Client: My minibinder covers a surface of helices and loops on a Clostridium histidine phosphatase family protein.

Target: MSIFLLRHGQTDWNLIDRCQGHTDIPLNETGKKMIEQVAVIFKRDVGKIDYIVSSPLSRAHESALIFSNSLGYKGEIIINELFIERCFGLAEGLLHDEIILKFPNLDIPEMEPETDVFSRAMEGLNHYNSIYSDVNILIVTHGGVLKTLVDNQTTYGEEDMNLVHAVPGGIFKMDLQNGEYQIKEIK

Starting binder: MSEEEREVLRLARQILKYVNIVFPEVDLEMFREKIKAVRKYKRRLRRAERRGSEPAYSREELREIAEILREFLEEVREFAIAEAEQ

The two are predicted to dock like this:
């Protein structure tokens, strides 16, 4: 089984470094075109996807729809709340500079603990790994989810140290076996 | 998990908050090797806990790591505040 993770395309809040979290900001036009282009590259280099799973937020779901159409995917898109973005509580809607100045230790009220984000993402990934074999699955999710998966890799190569950014439209491959995994960016 | 292990994880998480929340799309080249080390410490502690294996680090090593991480956290905080005030 091959697990692929896609960070949704660009939104206008990405452009200005405004924290999104559970706030449902849609893709911008650049973001839509970005996903179309990434899907073409993916089809060329990987081929087909057997299942597409998406976070419920519109920026992720629309990215999944665009990716699906570009691949000629015929299945339904599975919505799974376990892959929703990290809740950033009172930081949502603030610019990153405002967050730094308002919360100097980044003790942000109502922010979801990173460990909870990791645990729910792994619950979803382990579930699919347990019920499917020899398939390619695409999970469309968010920077906060990807960053905690990268930060908590159980197997680690030197090239993986550069995965700190998880930019919009980035695609990653996860090798997951018995709860242990490695993630690498695939262009 | 020991108190020393919890402190190292706490410091690592604090550092990664700055990296991942307020600098998510910025390559902090000046901090790259230190950020790699933070991720390595966190990964090794989590793997040992998950597997129930021998501790990843001795008690003395954990105290040394914690001091390194306290210094780095202050460095990252000062950088973040300076950037935000520009």
């Amino acid at each position: 089984m091959s697990i692929f993770l896609l960070r949704h395309g660009q939104t206008d809040w990405n452009l200005i470094d405004r924290c999104q979290g559970h706030t449902d900001i849609p893709l911008n036009e650049t973001g839509k075109k970005m996903i179309e282009q990434v899907a073409v590259i993916f089809k060329r280099d990987v081929g087909k996807i057997d299942y597409i799973v998406s976070s419920p937020l519109s920026r992720a779901h629309e990215s999944a729809l665009i990716f699906s159409n570009s691949l000629g995917y015929k299945g339904e898109i599975i919505i799974n709340e376990l892959f929703i973005e990290r809740c950033f509580g009172l930081a949502e809607g603030l610019l990153h500079d405002e967050i730094i100045l308002k919360f100097p230790n980044l003790d942000i009220p109502e922010m979801e603990p990173e460990t909870d984000v990791f645990s729910r993402a792994m619950e979803g990934l382990n579930h699919y790994n347990s019920i499917y074999s020899d398939v390619n699955i695409l999970i469309v999710t968010h920077g906060g989810v990807l960053k905690t998966l990268v930060d908590n890799q159980t197997t680690y190569g030197e090239e993986d140290m550069n995965l700190v950014h998880a930019v919009p439209g980035g695609i990653f491959k996860m090798d997951l076996q018995n709860g242990e995994y490695q993630i690498k960016e695939i262009k | 998990m020991s108190e020393e292990e919890r402190e190292v994880l706490r410091l690592a998480r604090q550092i990664l908050k700055y990296v991942n929340i307020v600098f998510p799309e910025v390559d902090l080249e000046m901090f790259r090797e230190k950020i790699k080390a933070v991720r390595k410490y966190k990964r090794r502690l989590r793997r040992a806990e998950r597997r129930g294996s021998e501790p990843a680090y001795s008690r003395e090593e954990l105290r040394e790591i914690a001091e390194i991480l306290r210094e780095f956290l202050e460095e990252v905080r000062e950088f973040a505040i300076a950037e935000a005030e520009q």

Consultant: The structures and binding effects here all come from computed interfaces, not measurements. Binder helix 1 lies against a greasy patch around target Phe88, Ile100 and Leu106, helix 2 follows the more polar stretch from target Asp151 onward, and helix 3 reaches target Ile100 and Asn105.

Client: What happens with the binder mutations p.Arg43Trp, p.Ile81Val and p.Ala84Trp?

Consultant: The variant ranks far lower than the start and has no reliable pose. Originally, Arg43 lies against target Gln153, Thr154 and Tyr156, Ile81 grazes target Ile100, and Ala84 nestles against target Asp97, Ile100 and Leu101. Tryptophan may be too bulky, but no mutation is isolated.

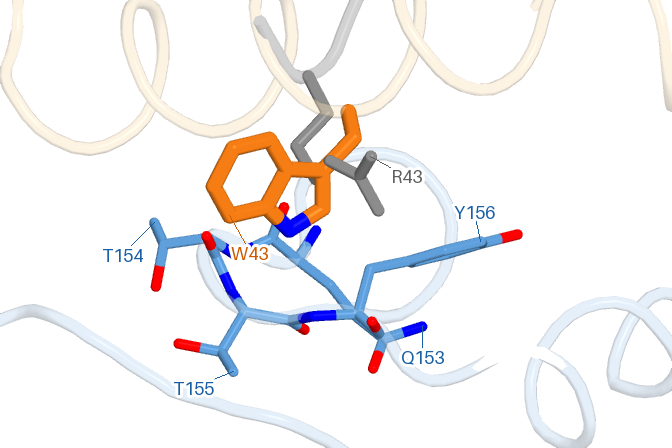
Overlay of p.Arg43Trp near target Gln153, Thr154 and Tyr156, with the old side chain gray, the new orange and target residues blue. Each close-up shows one of several predicted models, with close polar atoms joined by dashes; the description keeps to bonds found in a majority of the models.

Client: And p.Arg39Ile with p.Arg46Tyr, in helix 2?

Consultant: They are predicted to destabilize the complex greatly. Tyr46 settles against target Phe118 and Asn152, where arginine hardly reached, but Ile39 gives up the salt bridge to target Asp151 and only brushes Met161. Binder Asn20 also loses its hydrogen bond to that aspartate, suggesting a wider disturbance.

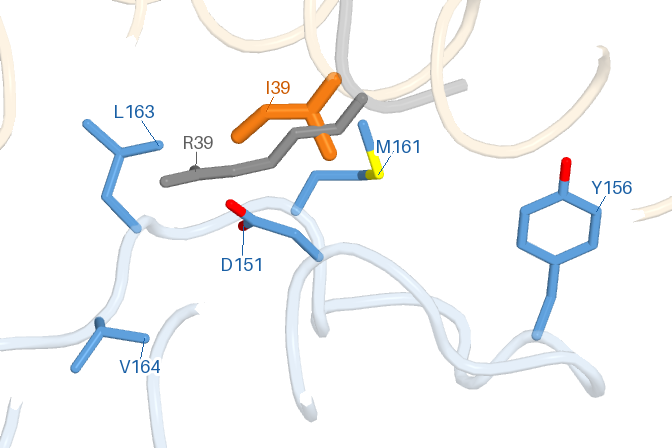
The p.Arg39Ile site with target Asp151, Met161 and Val164.

Client: How about p.Lys17Met, p.Pro24Leu and p.Ile35Leu?

Consultant: That ranks much worse than the start. Met17 still touches target Leu106 but cannot make lysine's hydrogen bond to its backbone or the salt bridge to Asp107. Loop residue Leu24 gains contact with target Gly143 and Lys147, while position 35 stays marginal. Replacing proline might also loosen the loop.

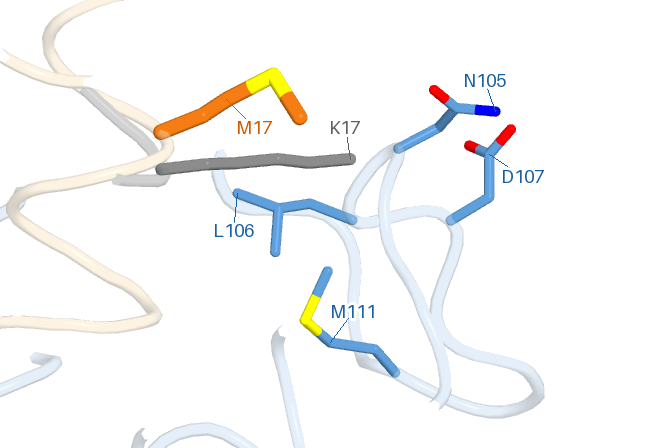
The p.Lys17Met site with target Leu106 and Asp107.

Client: What of p.Lys42Leu, p.Arg43Lys and p.Arg77Tyr?

Consultant: Expect them to hurt badly; no dependable pose emerges. Leucine cannot reproduce Lys42's salt bridge to target Glu114, and the other mutations alter side chains that meet target Tyr156 and Asn105. Which matters most is unclear.

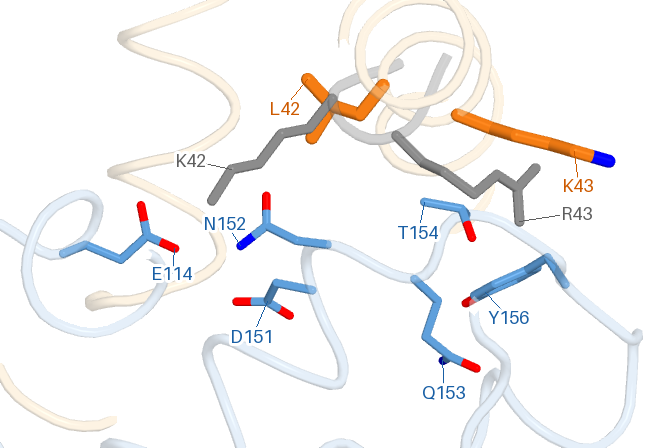
Overlay of p.Arg43Lys and p.Lys42Leu near target Glu114, Gln153 and Tyr156.

Client: Suppose I use p.Arg13Trp, p.Leu16Tyr and p.Arg47Asn?

Consultant: The variant ranks far below the start. Trp13 only skims target Glu114, Tyr16 rests on target Asp151 as leucine did, and Asn47 gains a hydrogen bond to target Thr154's backbone. Binder Gln14 and Val22 lose contacts, but these shifts hardly explain so large a drop.

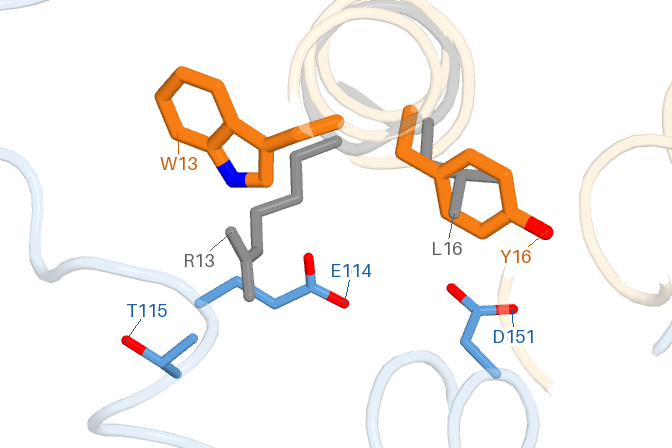
The p.Leu16Tyr and p.Arg13Trp sites with target Glu114, Thr115 and Asp151.

Client: And p.Tyr18Arg, p.Arg32Phe and p.Ile35Asn?

Consultant: Strong destabilization is predicted, with the pose uncertain. Tyr18 normally leans on target Leu106 and hydrogen-bonds to Pro104's backbone, and arginine may suit that greasy spot poorly. The other positions have little target contact, though Asn35 could weaken helix 2.

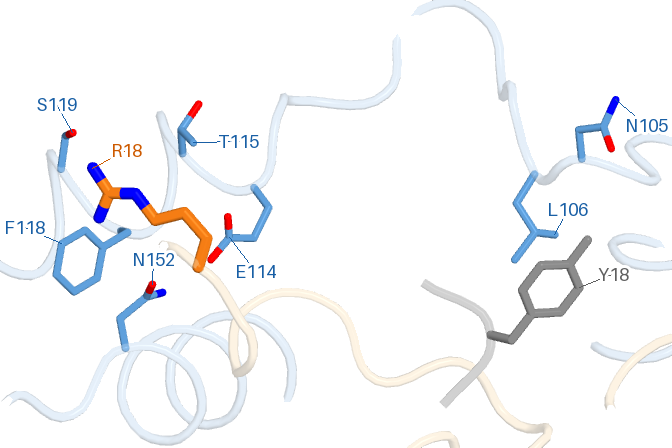
Overlay of p.Tyr18Arg with target residues including Asn105 and Leu106.

Client: What about p.Ile21Glu, p.Pro24Arg and p.Glu25Thr?

Consultant: They rank far worse, leaving no trustworthy pose. Pro24 and Glu25 have little contact to lose, but Ile21 sits against target Phe88 and Met111. Burying a charge there is a plausible cause.

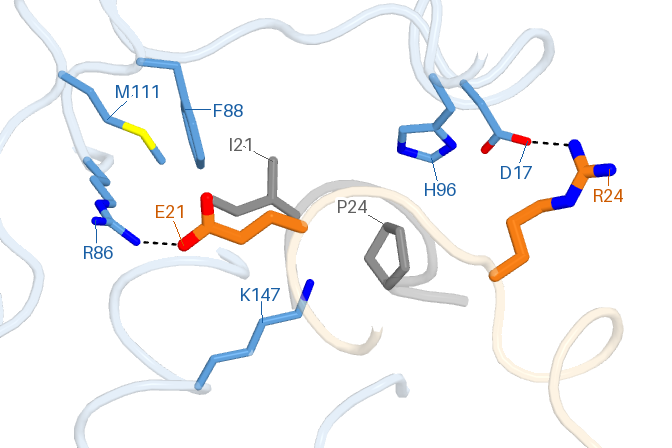
The p.Ile21Glu and p.Pro24Arg sites with target Phe88, His96, Met111 and Lys147.

Client: How do p.Glu25Gln and p.Leu28Lys fare, early in helix 2?

Consultant: The pair ranks higher than the start and becomes the best design so far. Glu25 only grazed target His165, whereas neutral Gln25 rests against it and forms a hydrogen bond. Lys28, replacing a leucine without steady contact, lands near target Lys147, a like charge. I infer that glutamine contributes more, though neither appears alone.

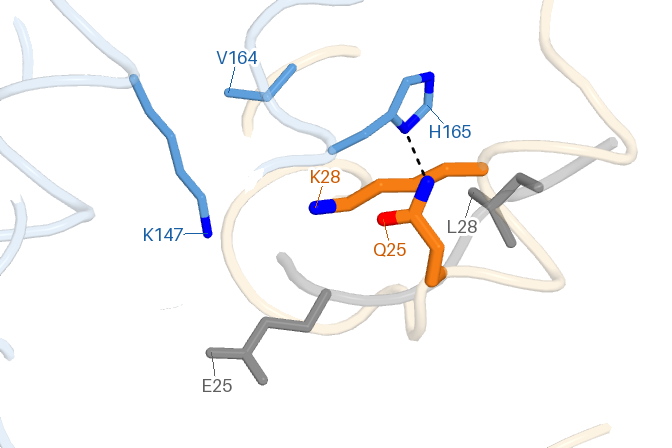
Overlay of p.Glu25Gln and p.Leu28Lys with target Lys147, Val164 and His165.

Client: Building on that, what about p.Asn20Arg, p.Lys36Arg and p.Ala84Gly?

Consultant: They are expected to hurt severely, and the binder finds no convincing pose. Asn20 hydrogen-bonds to target Asp151 and Lys147, where a long, positive arginine may clash. Lys36 normally touches target Met161, and Gly84 removes the methyl group facing target Leu101.

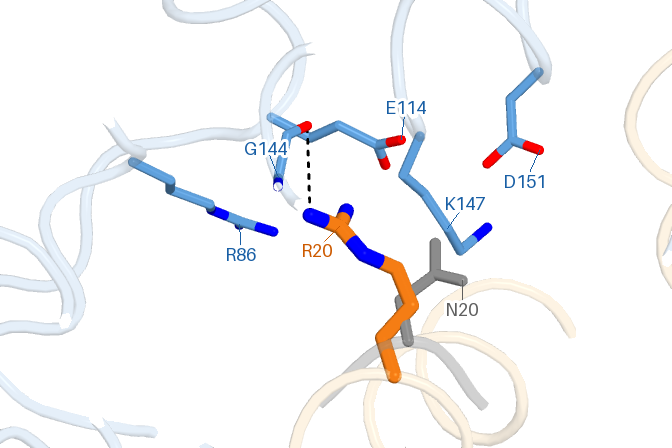
The p.Asn20Arg site with target Lys147 and Asp151.

Client: And p.Asn20Phe with p.Glu29Leu?

Consultant: This ranks far lower than the best design so far. Phe20 reaches target Phe88, Gly143 and Gly144 but forfeits asparagine's hydrogen bonds, while Leu29 loses a faint contact with target His165. The added packing apparently cannot replace the polar fit.

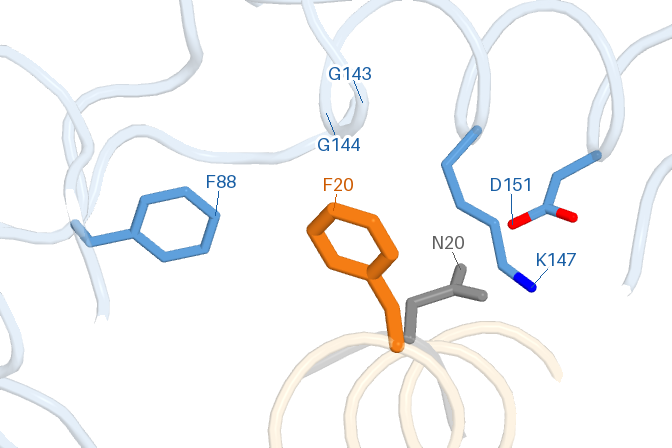
The p.Asn20Phe site with target Phe88, Gly143, Gly144, Lys147 and Asp151.

Client: What about p.Tyr18Met with p.Asn20Trp?

Consultant: The complex is predicted to be much less stable. Met18 keeps contact with target Ile100 and Leu106 but loses the hydrogen bond to Pro104. Trp20 lies against target Phe88 and Lys147 without asparagine's bonds. Both trade polar anchoring for greasy contact, which may explain the loss.

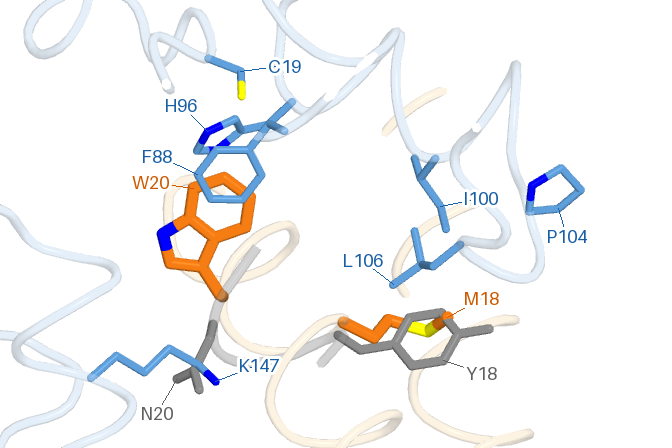
The p.Asn20Trp and p.Tyr18Met sites with target Phe88, Ile100, Pro104, Leu106 and Lys147.

Client: And p.Gln14Arg with p.Tyr18His?

Consultant: They rank much worse. Arg14 keeps the hydrogen bond to target Asn105's backbone and adds a salt bridge to Asp107. The shorter His18, however, retains only target Leu106, losing Ile100, Asn105 and the Pro104 bond. Tyrosine's reach probably matters more than the new charge pair.

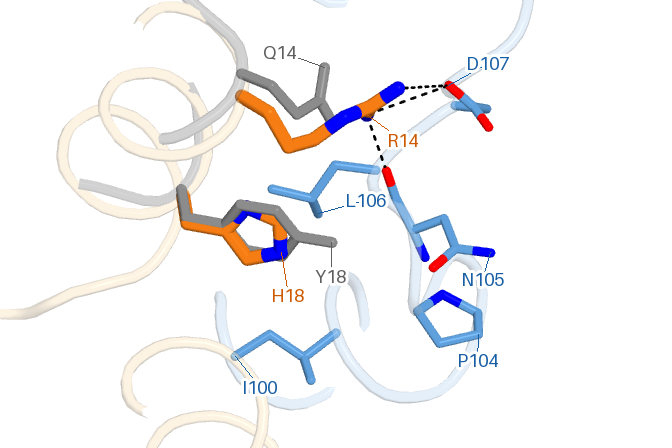
The p.Tyr18His and p.Gln14Arg sites with target Ile100, Pro104, Leu106 and Asp107.

Client: How about p.Lys17Gln, p.Arg39Leu and p.Arg46Leu?

Consultant: This variant ranks better and takes over as the best design so far. Gln17 trades contact with target Leu106 and Met111 for a hydrogen bond to Arg86. Leu39 rests against target Asp151 without the salt bridge, and Leu46 keeps contact with target Asn152. Losing that bridge therefore need not explain the Ile39 result. Leucine suits helices, and less positive charge may help near target Arg86 and Lys147, but the credit is shared.

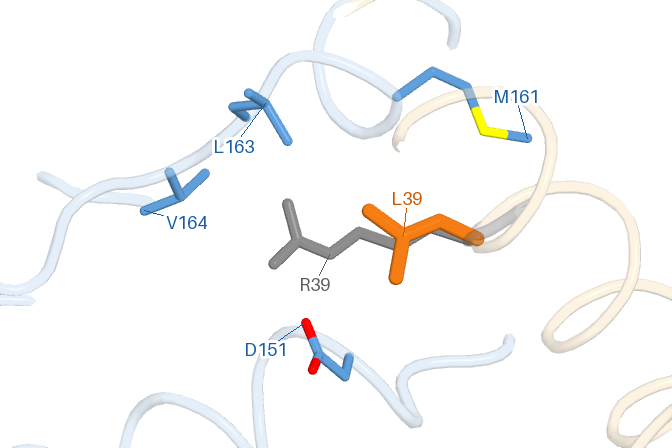
The p.Arg39Leu site with target Asp151, Met161, Leu163 and Val164.

Client: From there, what do p.Val26Glu and p.Arg43Gly do?

Consultant: The ranking is about the same, so neither is kept. Position 26 has no steady target contact either way. Gly43 loses arginine's hydrogen bonds to the backbone of target Val150, Asp151 and Asp160, yet binder Leu39 now reaches target Tyr156, perhaps compensating. Arg43 looks dispensable here.

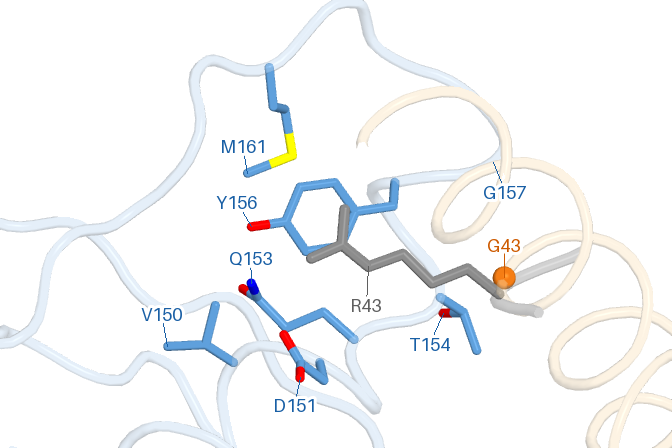
The p.Arg43Gly site with target Val150, Asp151, Gln153 and Tyr156.

Client: And p.Lys36Gly with p.Ile81Leu?

Consultant: Little change is predicted, and the best design so far stays. Gly36 scarcely reaches target Met161, where lysine rested, and Leu81 swaps contact with target Pro104 for a light touch on Ile100 and Leu101. The old contacts seem to contribute little.

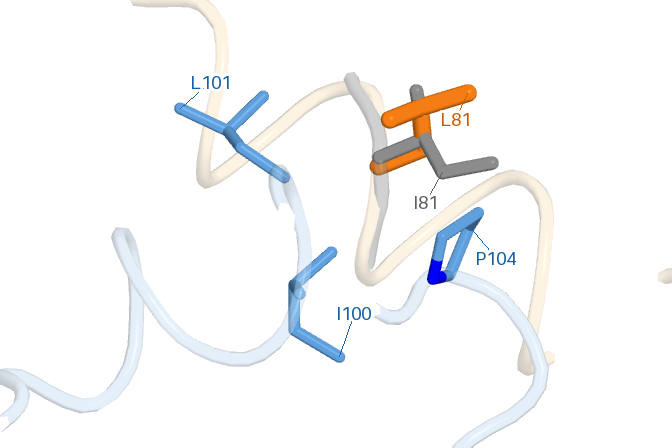
The p.Ile81Leu site with target Ile100, Leu101 and Pro104.

Client: Which design is best overall?

Consultant: The one carrying p.Lys17Gln, p.Glu25Gln, p.Leu28Lys, p.Arg39Leu and p.Arg46Leu. It ranks far higher than the start, with a confidently predicted interface.

Final binder: MSEEEREVLRLARQILQYVNIVFPQVDKEMFREKIKAVLKYKRRLLRAERRGSEPAYSREELREIAEILREFLEEVREFAIAEAEQ

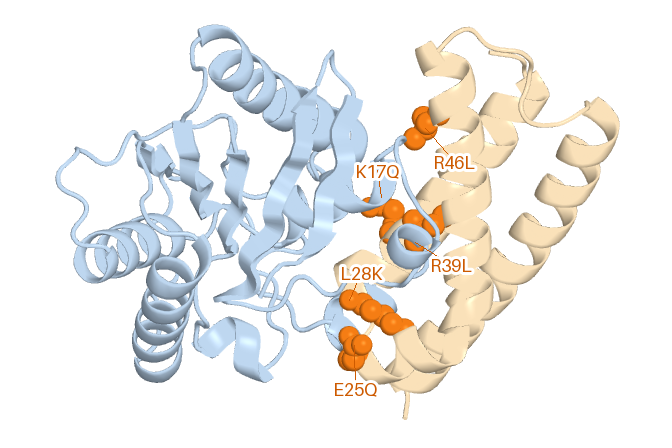
The whole final complex, with the target pale blue, the binder pale orange and side chains that differ from the start as orange spheres.

Client: So what does this target want from a binder?

Consultant: The predictions favor a core on binder helix 1: Tyr18 spanning target Ile100 and Leu106 while bonding to Pro104, a small polar Asn20 at target Lys147 and Asp151, and hydrophobic Ile21 and Val22 against target Phe88, Met111 and Ile99. Around it, they favor neutral glutamines at binder 17 and 25, facing target Arg86 and His165, and leucines at 39 and 46. Binder positions 36, 43 and 81 look more tolerant.

They argue against bulky residues at binder 20, a charge at 21, replacing Tyr18 or Pro24, and changing the snug Ala84. Because mutations always come in groups, these preferences remain inferences.